Scientist: A binder must pay for stripping water from every charge it buries, and this site on single-stranded DNA-binding protein mixes charged side chains with aromatic ones. What should an antibody Fv offer such a surface?

The target is MNETMVCAVGRVATQPVYREMASGPSARFRLAVTARYWDREKNMWTDGHTNFFTVWANRQLATNTAASLTVGEPVIVQGRLKVRTDVREGQSWTSADIDAVAIGHDLAWGTSAFRRRGKPETAPAPAQPEPNWETTQEGSSSPMDAPAQQPPEAAVLT

The starting Fv is VH: EVQLVQSGAEVKKPGSSVKVSCKASGYTFNFLSVHWVRQAPGQGLEWIGEIILHNDKTNYNQKFKDRATLTVDKSTSTAYMELSSLRSEDTAVYYCAREYFDYGGVISSVIWGQGTLVTVSS VL: DIQMTQSPSSVSASVGDRVTITCKASQGINNQLAWYQQKPGKSPKLLIYAASNLASGVPSRFSDSGSGTDFTLTISSLQPEDFATYFCQQHYSSPVTFGGGTKVEIK

Here is the predicted structure of the unmutated complex.
């Protein structure tokens, strides 16, 4: 297996386009990766070349991408690089695509709130905060959600 | 300026097949997908399917799944739609439409071919 | 399949009139709605994508409003070049589907 794995750090350049396809959910957006360098003569950081990538997300990553990202947001994309060349009337054009494995906000530039994906059958807004930490066991972080009274139900919101 | 140029009009007998081509010419963009849509005389638009250029995956309208085949020849930048087992109700103008990012890579758009009239008659 | 119900099927109007065209999806489409203009013998032309964005070169007299399942195309002041048939289109779910069209005719 000779896949080219990349980690690209940049900004969302186009609003993610989400689609329900026969093969499952799909989302795509453009990622702008701009090199910056220190210009010693100007004594300042200077923008260099910008590479554009088309980022493709499938299945649950597509759904989460469309729900989480908007234009201008700083992101890190890890995935498989695919470079393709199209020929048209003697001209060749090259595109760079990333089949994303993981996408996240770049926390060097801001904060993020993690929300665990709920199933469609999840209860309407529960009466208490949802403890959605990665290290939380399958149970609630608050066993007190089942008091002697009627316990709150985890119902699906549609 | 980019144009999508489709193959010329065709007259076909019932039961035969037709293969319509769609070639991009002029200034190029990063095309994302090619869609095929038809319009029967005096009627609305009906989606046949699409091919995603990144991975060559196809999605077909179920109505056409058994009869339509979408392909792309990347060496000539030409998309093809083949429709088999033609019937008189397949008489329509067939359009290709391509999604793309423009120069600069941040604006998505759609450009349409001029259409190809396919007439199915005995 | 998501059905796109467009109304009215035709409108007779004069230059300068405000024209509204409605489009209703049979289920939510996450604002993945486009509007097309088509003149006789021509291919469709994109006017509005993602429910609110004007395509390049489209005059500001064209606008969309609505969300969820109900969308409205508005031409604020009809011009002679606007006499055409208009289609809405969803691309949220496969198959892609179109409204039945609205023919805008000169009165």

Numbering is sequential along each chain, without an antibody scheme.

Colleague: The structures are modelled, so every binding effect is a prediction rather than a measurement. Each variant is built on and compared with the best design so far, the reference.

Scientist: Take heavy-chain I52V, N59F and G104F. The isoleucine contacts target M21 and W56, the asparagine meets target M21 and the A22 backbone, and the glycine grazes target F52. Is this an upgrade?

Colleague: No, it's a large predicted downgrade. The variant has no reliably modelled pose, so contacts can't explain the loss or single out a mutation.

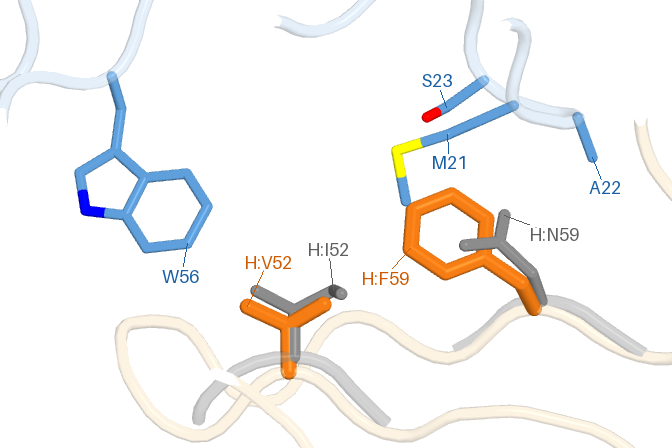
Heavy-chain N59F and I52V overlaid on the reference pose near target M21, A22 and W56, with old side chains gray, new ones orange and target residues blue. In every panel, a dashed line is a polar contact in that particular model; the text follows the consensus of the predictions, so the two can differ.

Scientist: Heavy-chain F31 rests against target R88 and makes a backbone hydrogen bond to target R84, while heavy-chain S108 has no stable partner. Is the F31R, S108D variant a stronger binder?

Colleague: Yes, it's predicted stronger and becomes the reference. The pose shifts, and the arginine forms a salt bridge with target D86 despite lying against positively charged target R84. The aspartate pairs with target R28. Either new charge pair could explain the gain.

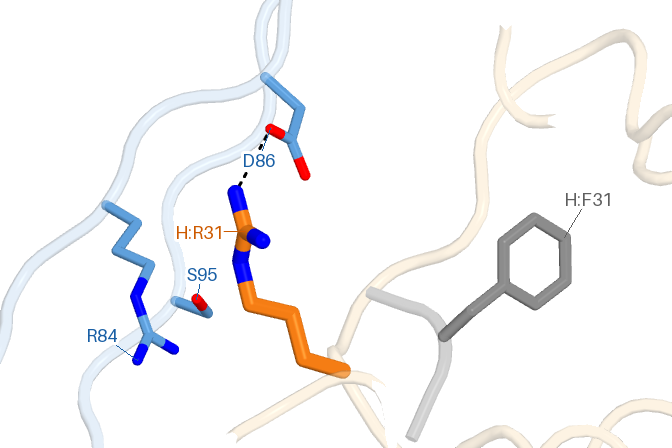
Heavy-chain F31R near target R84, D86 and S95, with the old binder overlaid on the new pose.

Scientist: Heavy-chain F29 now contacts target W93, and heavy-chain V106 contacts target F52. Tell me whether F29R with V106L leaves binding better or worse.

Colleague: Worse, by prediction. In a shifted pose, the arginine only skims target W93, and the leucine leaves target F52 to graze target V17. Loosening contact with these aromatic rings may be the cost.

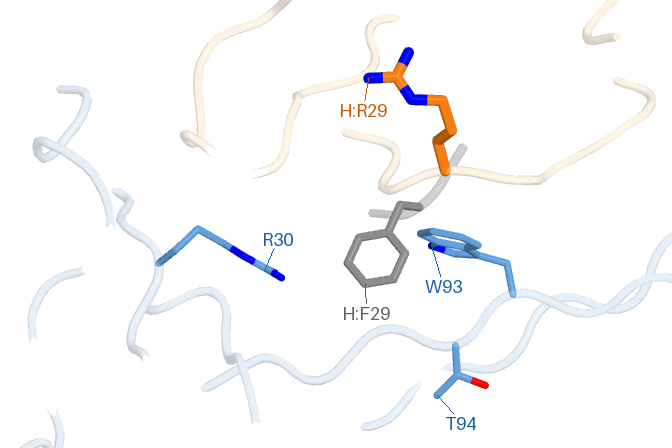
Heavy-chain F29R with target R30, W93 and T94.

Scientist: Now combine heavy-chain F29R and I107R with light-chain Y92R. The phenylalanine lies against target W93, the isoleucine has no regular partner, and the tyrosine brushes target Y18. Summarise the consequence.

Colleague: Enhanced binding is predicted, and all three carry forward. Light-chain R92 settles against target Y18, while heavy-chain R29 skims target W93 to S95 and heavy-chain R107 grazes target T14. The firmer light-chain contact may help. F29R appears in both a loss and a gain, so its own effect is unresolved.

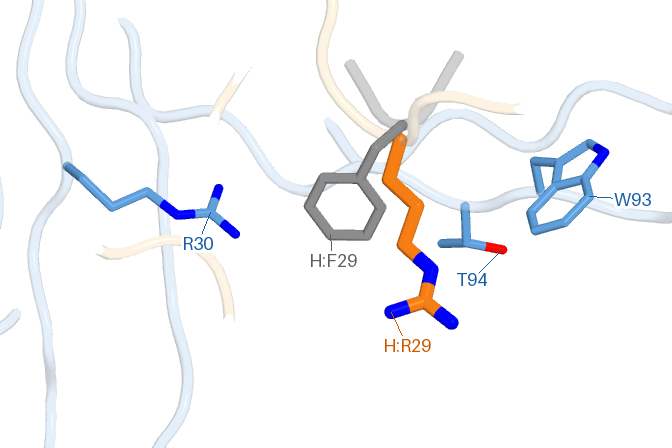
Heavy-chain F29R in this combination, beside target R30, W93 and T94.

Scientist: Light-chain N30 makes no lasting target contact. Should N30W count as a gain-of-binding variant?

Colleague: Yes, it gains predicted binding and becomes the reference. The tryptophan reaches target Y18, T63 and A66, and new hydrogen bonds appear elsewhere, to target P16 and R88. This lone mutation earns the credit, probably because its broad ring covers a patch that small, polar asparagine leaves exposed.

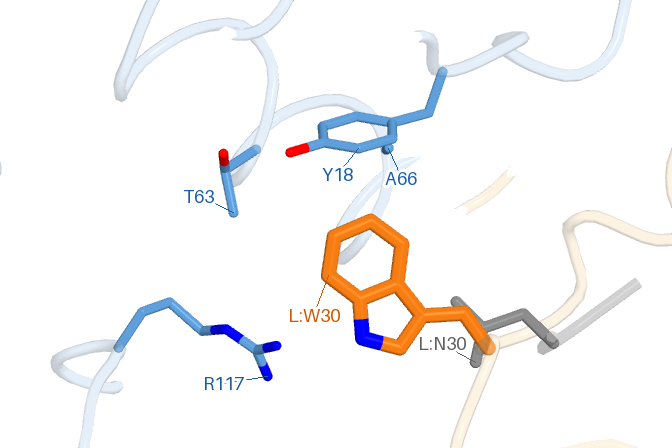
Light-chain N30W with target Y18, T63 and A66.

Scientist: That tryptophan becomes leucine in light-chain W30L, alongside heavy-chain T28R and E50D. The threonine brushes target W93, and the glutamate lies against target R19 and M21, pairing with the former's charge. How does this variant compare?

Colleague: It's expected to bind far worse than the reference. The leucine only grazes target A66, the arginine finds no partner, and the aspartate keeps the salt bridge without the packing. Both smaller side chains plausibly lack the reach.

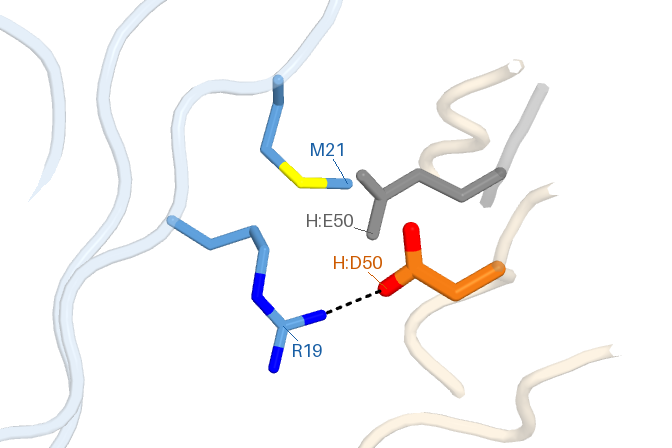
Heavy-chain E50D with target R19 and M21.

Scientist: Heavy-chain F101, in CDR-H3, sits against target T14, R28, R30 and T54. Is F101D an upgrade?

Colleague: No, it's a large downgrade in predicted binding. The aspartate gains a salt bridge with target R30 but loses the other three partners. Arginines offer flat faces and hydrocarbon stems as well as charge, and a ring covering them seems worth more here than one ion pair.

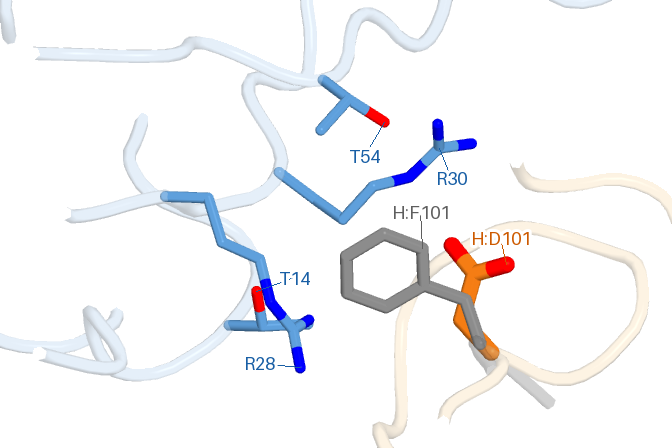
Heavy-chain F101D among target T14, R28, R30 and T54.

Scientist: Heavy-chain R31 touches target R84 and pairs with target D86, while light-chain W30 covers target Y18, T63 and A66. Does reverting both, with R31F and W30N, give a stronger binder?

Colleague: No, it's predicted much weaker. The phenylalanine returns to target R88, and the asparagine holds nothing. Losing the tryptophan's patch probably hurts, though the salt bridge's share can't be separated out.

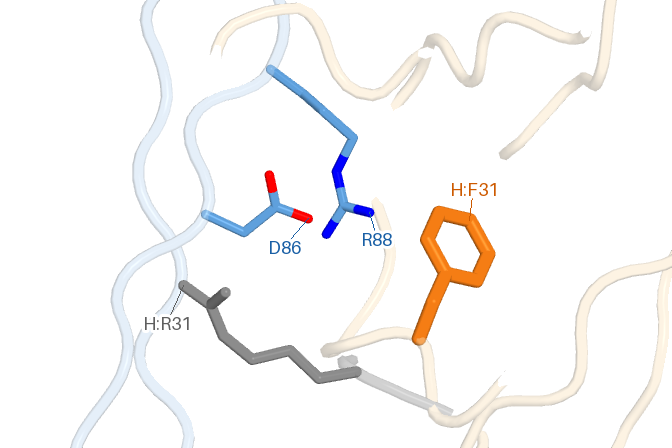
Heavy-chain R31F near target D86 and R88, with the old binder overlaid on the new pose.

Scientist: Consider heavy-chain R29L, R31Y and R107E. In the reference, these arginines respectively lean on target W93, engage target R84 and D86, and graze target T14. Is binding better or worse?

Colleague: Far worse, as modelled. The leucine only brushes target W93, the tyrosine skims target R84, and the glutamate has no stable contact. Neutral tyrosine can't replace the salt bridge to target D86, which may contribute.

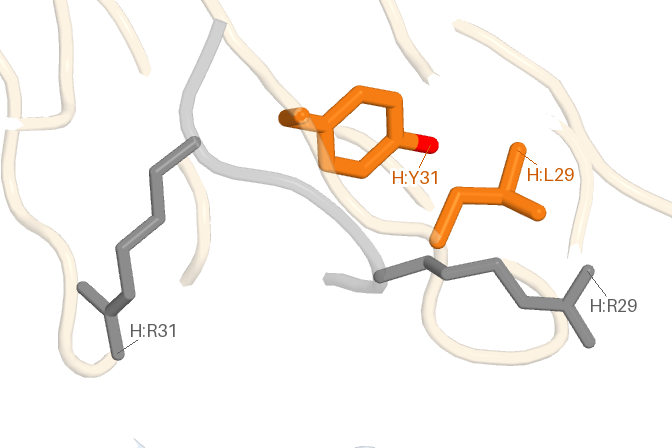
Heavy-chain R31Y and R29L, with the old binder overlaid on the new pose and no target residue close enough to draw.

Scientist: Heavy-chain Y27 rests on target W93, and light-chain N53 just reaches target Q15. Summarise the consequence of Y27I with N53I.

Colleague: Reduced binding is predicted. Heavy-chain I27 contacts target Q91 and W93, but light-chain I53 has no partner, and nearby light-chain Y49 loses target V17 and R19. The cost may therefore be partly indirect.

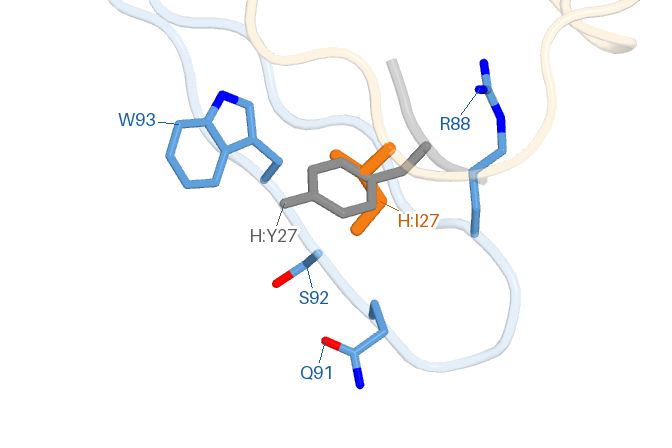
Heavy-chain Y27I with target R88, Q91, S92 and W93.

Scientist: Take heavy-chain E50D, I52Y and T58V. The glutamate engages target R19 and M21, the isoleucine spans target M21 and W56, and the threonine shares a backbone hydrogen bond with target A22. Is this a gain-of-binding variant?

Colleague: No, predicted binding falls sharply. The tyrosine keeps both partners, but the pose shifts, the aspartate retains only its salt bridge, and the valine loses the backbone bond. A shorter acid beside a bulkier ring may unseat CDR-H2.

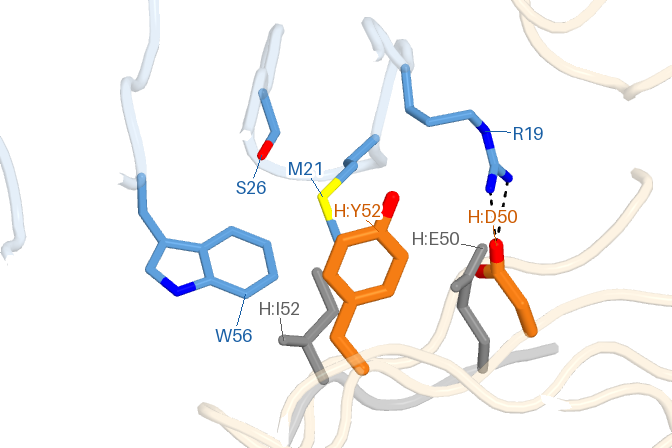
Heavy-chain I52Y and E50D with target R19, M21, S26 and W56.

Scientist: Heavy-chain T28 grazes target W93, and light-chain H91 lies against target R19. Following T28R and H91Y, how does the binder compare?

Colleague: It's predicted to bind worse. The arginine again finds no partner, and the tyrosine trades packing for a backbone hydrogen bond to target R19. Light-chain W30 also loses target Y18 and T63, so the larger ring may disturb its neighbours.

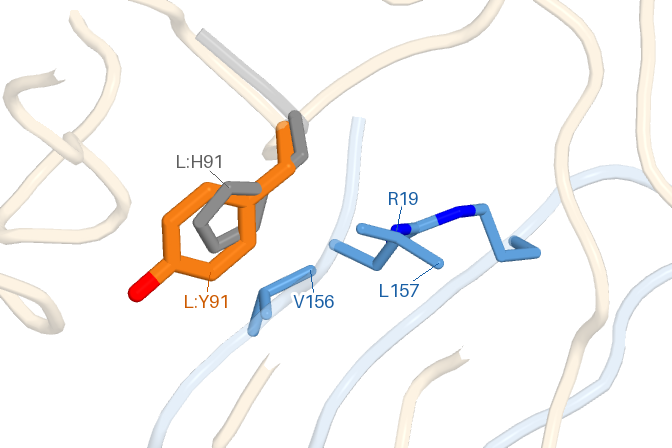
Light-chain H91Y near target R19, V156 and L157, with the old binder overlaid on the new pose.

Scientist: At that same histidine against target R19, is light-chain H91K alone an upgrade?

Colleague: No, it's a steep predicted downgrade. The lysine still contacts target R19 and adds a backbone hydrogen bond, yet that arginine loses its hydrogen bond with heavy-chain H35 and its packing with heavy-chain E50. Since the tyrosine variant also falls, histidine's compact shape may matter, with lysine's positive charge a possible further penalty.

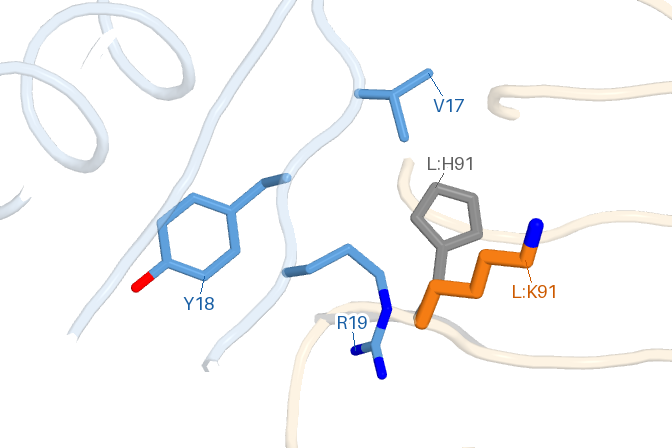
Light-chain H91K with target V17, Y18 and R19.

Scientist: Heavy-chain I52 touches both target M21 and W56. Is the I52L variant a stronger binder?

Colleague: No, it's computed to be weaker. Leucine keeps target W56 but loses target M21. The two side chains are isomers, so the position of the branch probably decides the fit.

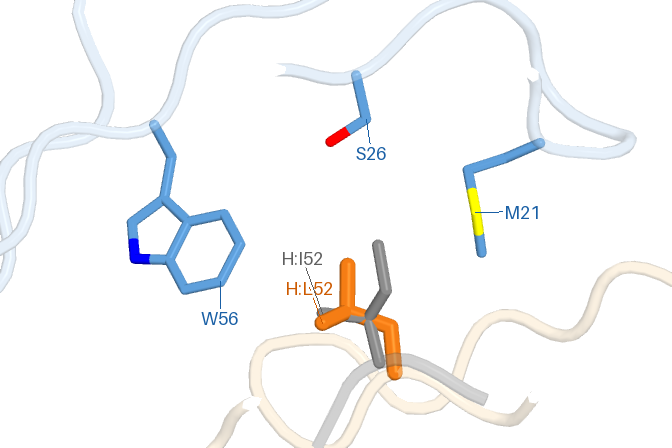
Heavy-chain I52L with target M21, S26 and W56.

Scientist: Consider heavy-chain R29Q, R31S and H54G. The first arginine contacts target W93, the second target R84 and D86. The histidine rests on target W56 and D97 and hydrogen-bonds to target R84 and D99. Better or worse?

Colleague: Far worse, the prediction says. No dependable pose emerges, so the new contacts are unknown. Removing a well-connected histidine and a salt bridge could both contribute.

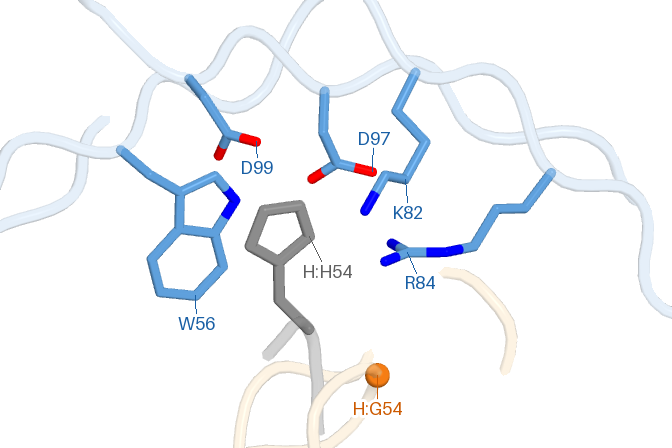
Heavy-chain H54G overlaid on the reference pose, with target W56, K82, R84, D97 and D99.

Scientist: Take heavy-chain L32F and N59D with light-chain S93V. The leucine contacts target R28 and W56, the asparagine engages target E20 and M21, and the serine brushes target E20. Summarise the consequence.

Colleague: Greatly reduced binding is predicted. The phenylalanine loses both partners, and the valine skims target R19 and E20. The aspartate contacts target M21 and A22 and pairs with target R19, while heavy-chain E50 loses its packing. The added salt bridge apparently can't offset the poorer fit.

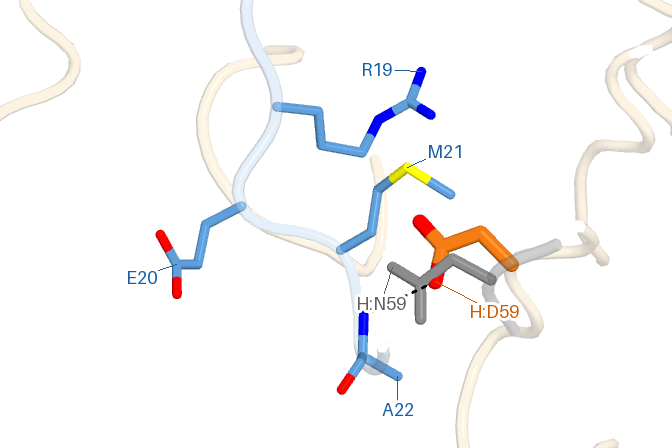
Heavy-chain N59D with target R19, E20, M21 and A22.

Scientist: Which design comes out best overall?

Colleague: The one carrying heavy-chain F29R, F31R, I107R and S108D with light-chain N30W and Y92R. It's predicted to bind far better than the start, with a confidently modelled interface.

Its sequence is VH: EVQLVQSGAEVKKPGSSVKVSCKASGYTRNRLSVHWVRQAPGQGLEWIGEIILHNDKTNYNQKFKDRATLTVDKSTSTAYMELSSLRSEDTAVYYCAREYFDYGGVRDSVIWGQGTLVTVSS VL: DIQMTQSPSSVSASVGDRVTITCKASQGIWNQLAWYQQKPGKSPKLLIYAASNLASGVPSRFSDSGSGTDFTLTISSLQPEDFATYFCQQHRSSPVTFGGGTKVEIK

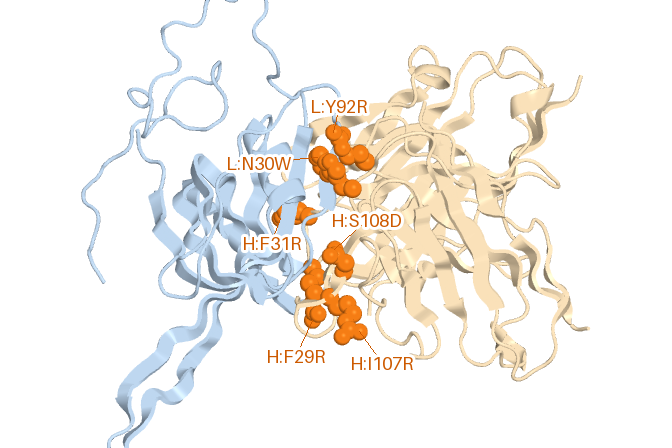
The final complex, with the target pale blue, the binder pale orange and side chains differing from the start as orange spheres.

Scientist: So what does this target want from a binder?

Colleague: The predictions favor close packing supported by paired charges. Single mutations give the clearest evidence: tryptophan at light-chain 30 over target Y18, T63 and A66, phenylalanine at heavy-chain 101 against target R28 and R30, isoleucine at heavy-chain 52 across target M21 and W56, and histidine at light-chain 91 beside target R19.

Combined mutations suggest, less firmly, keeping heavy-chain R31 for target D86, heavy-chain D108 for target R28, and the full reach of heavy-chain E50 for target R19. They also support aliphatic side chains at heavy-chain L32 and V106, and the hydrogen-bonding ring of heavy-chain H54.

The predictions disfavor shrinking or reshaping these fitted side chains, putting lysine at light-chain 91, and giving up broad packing for a salt bridge just because a target arginine is near.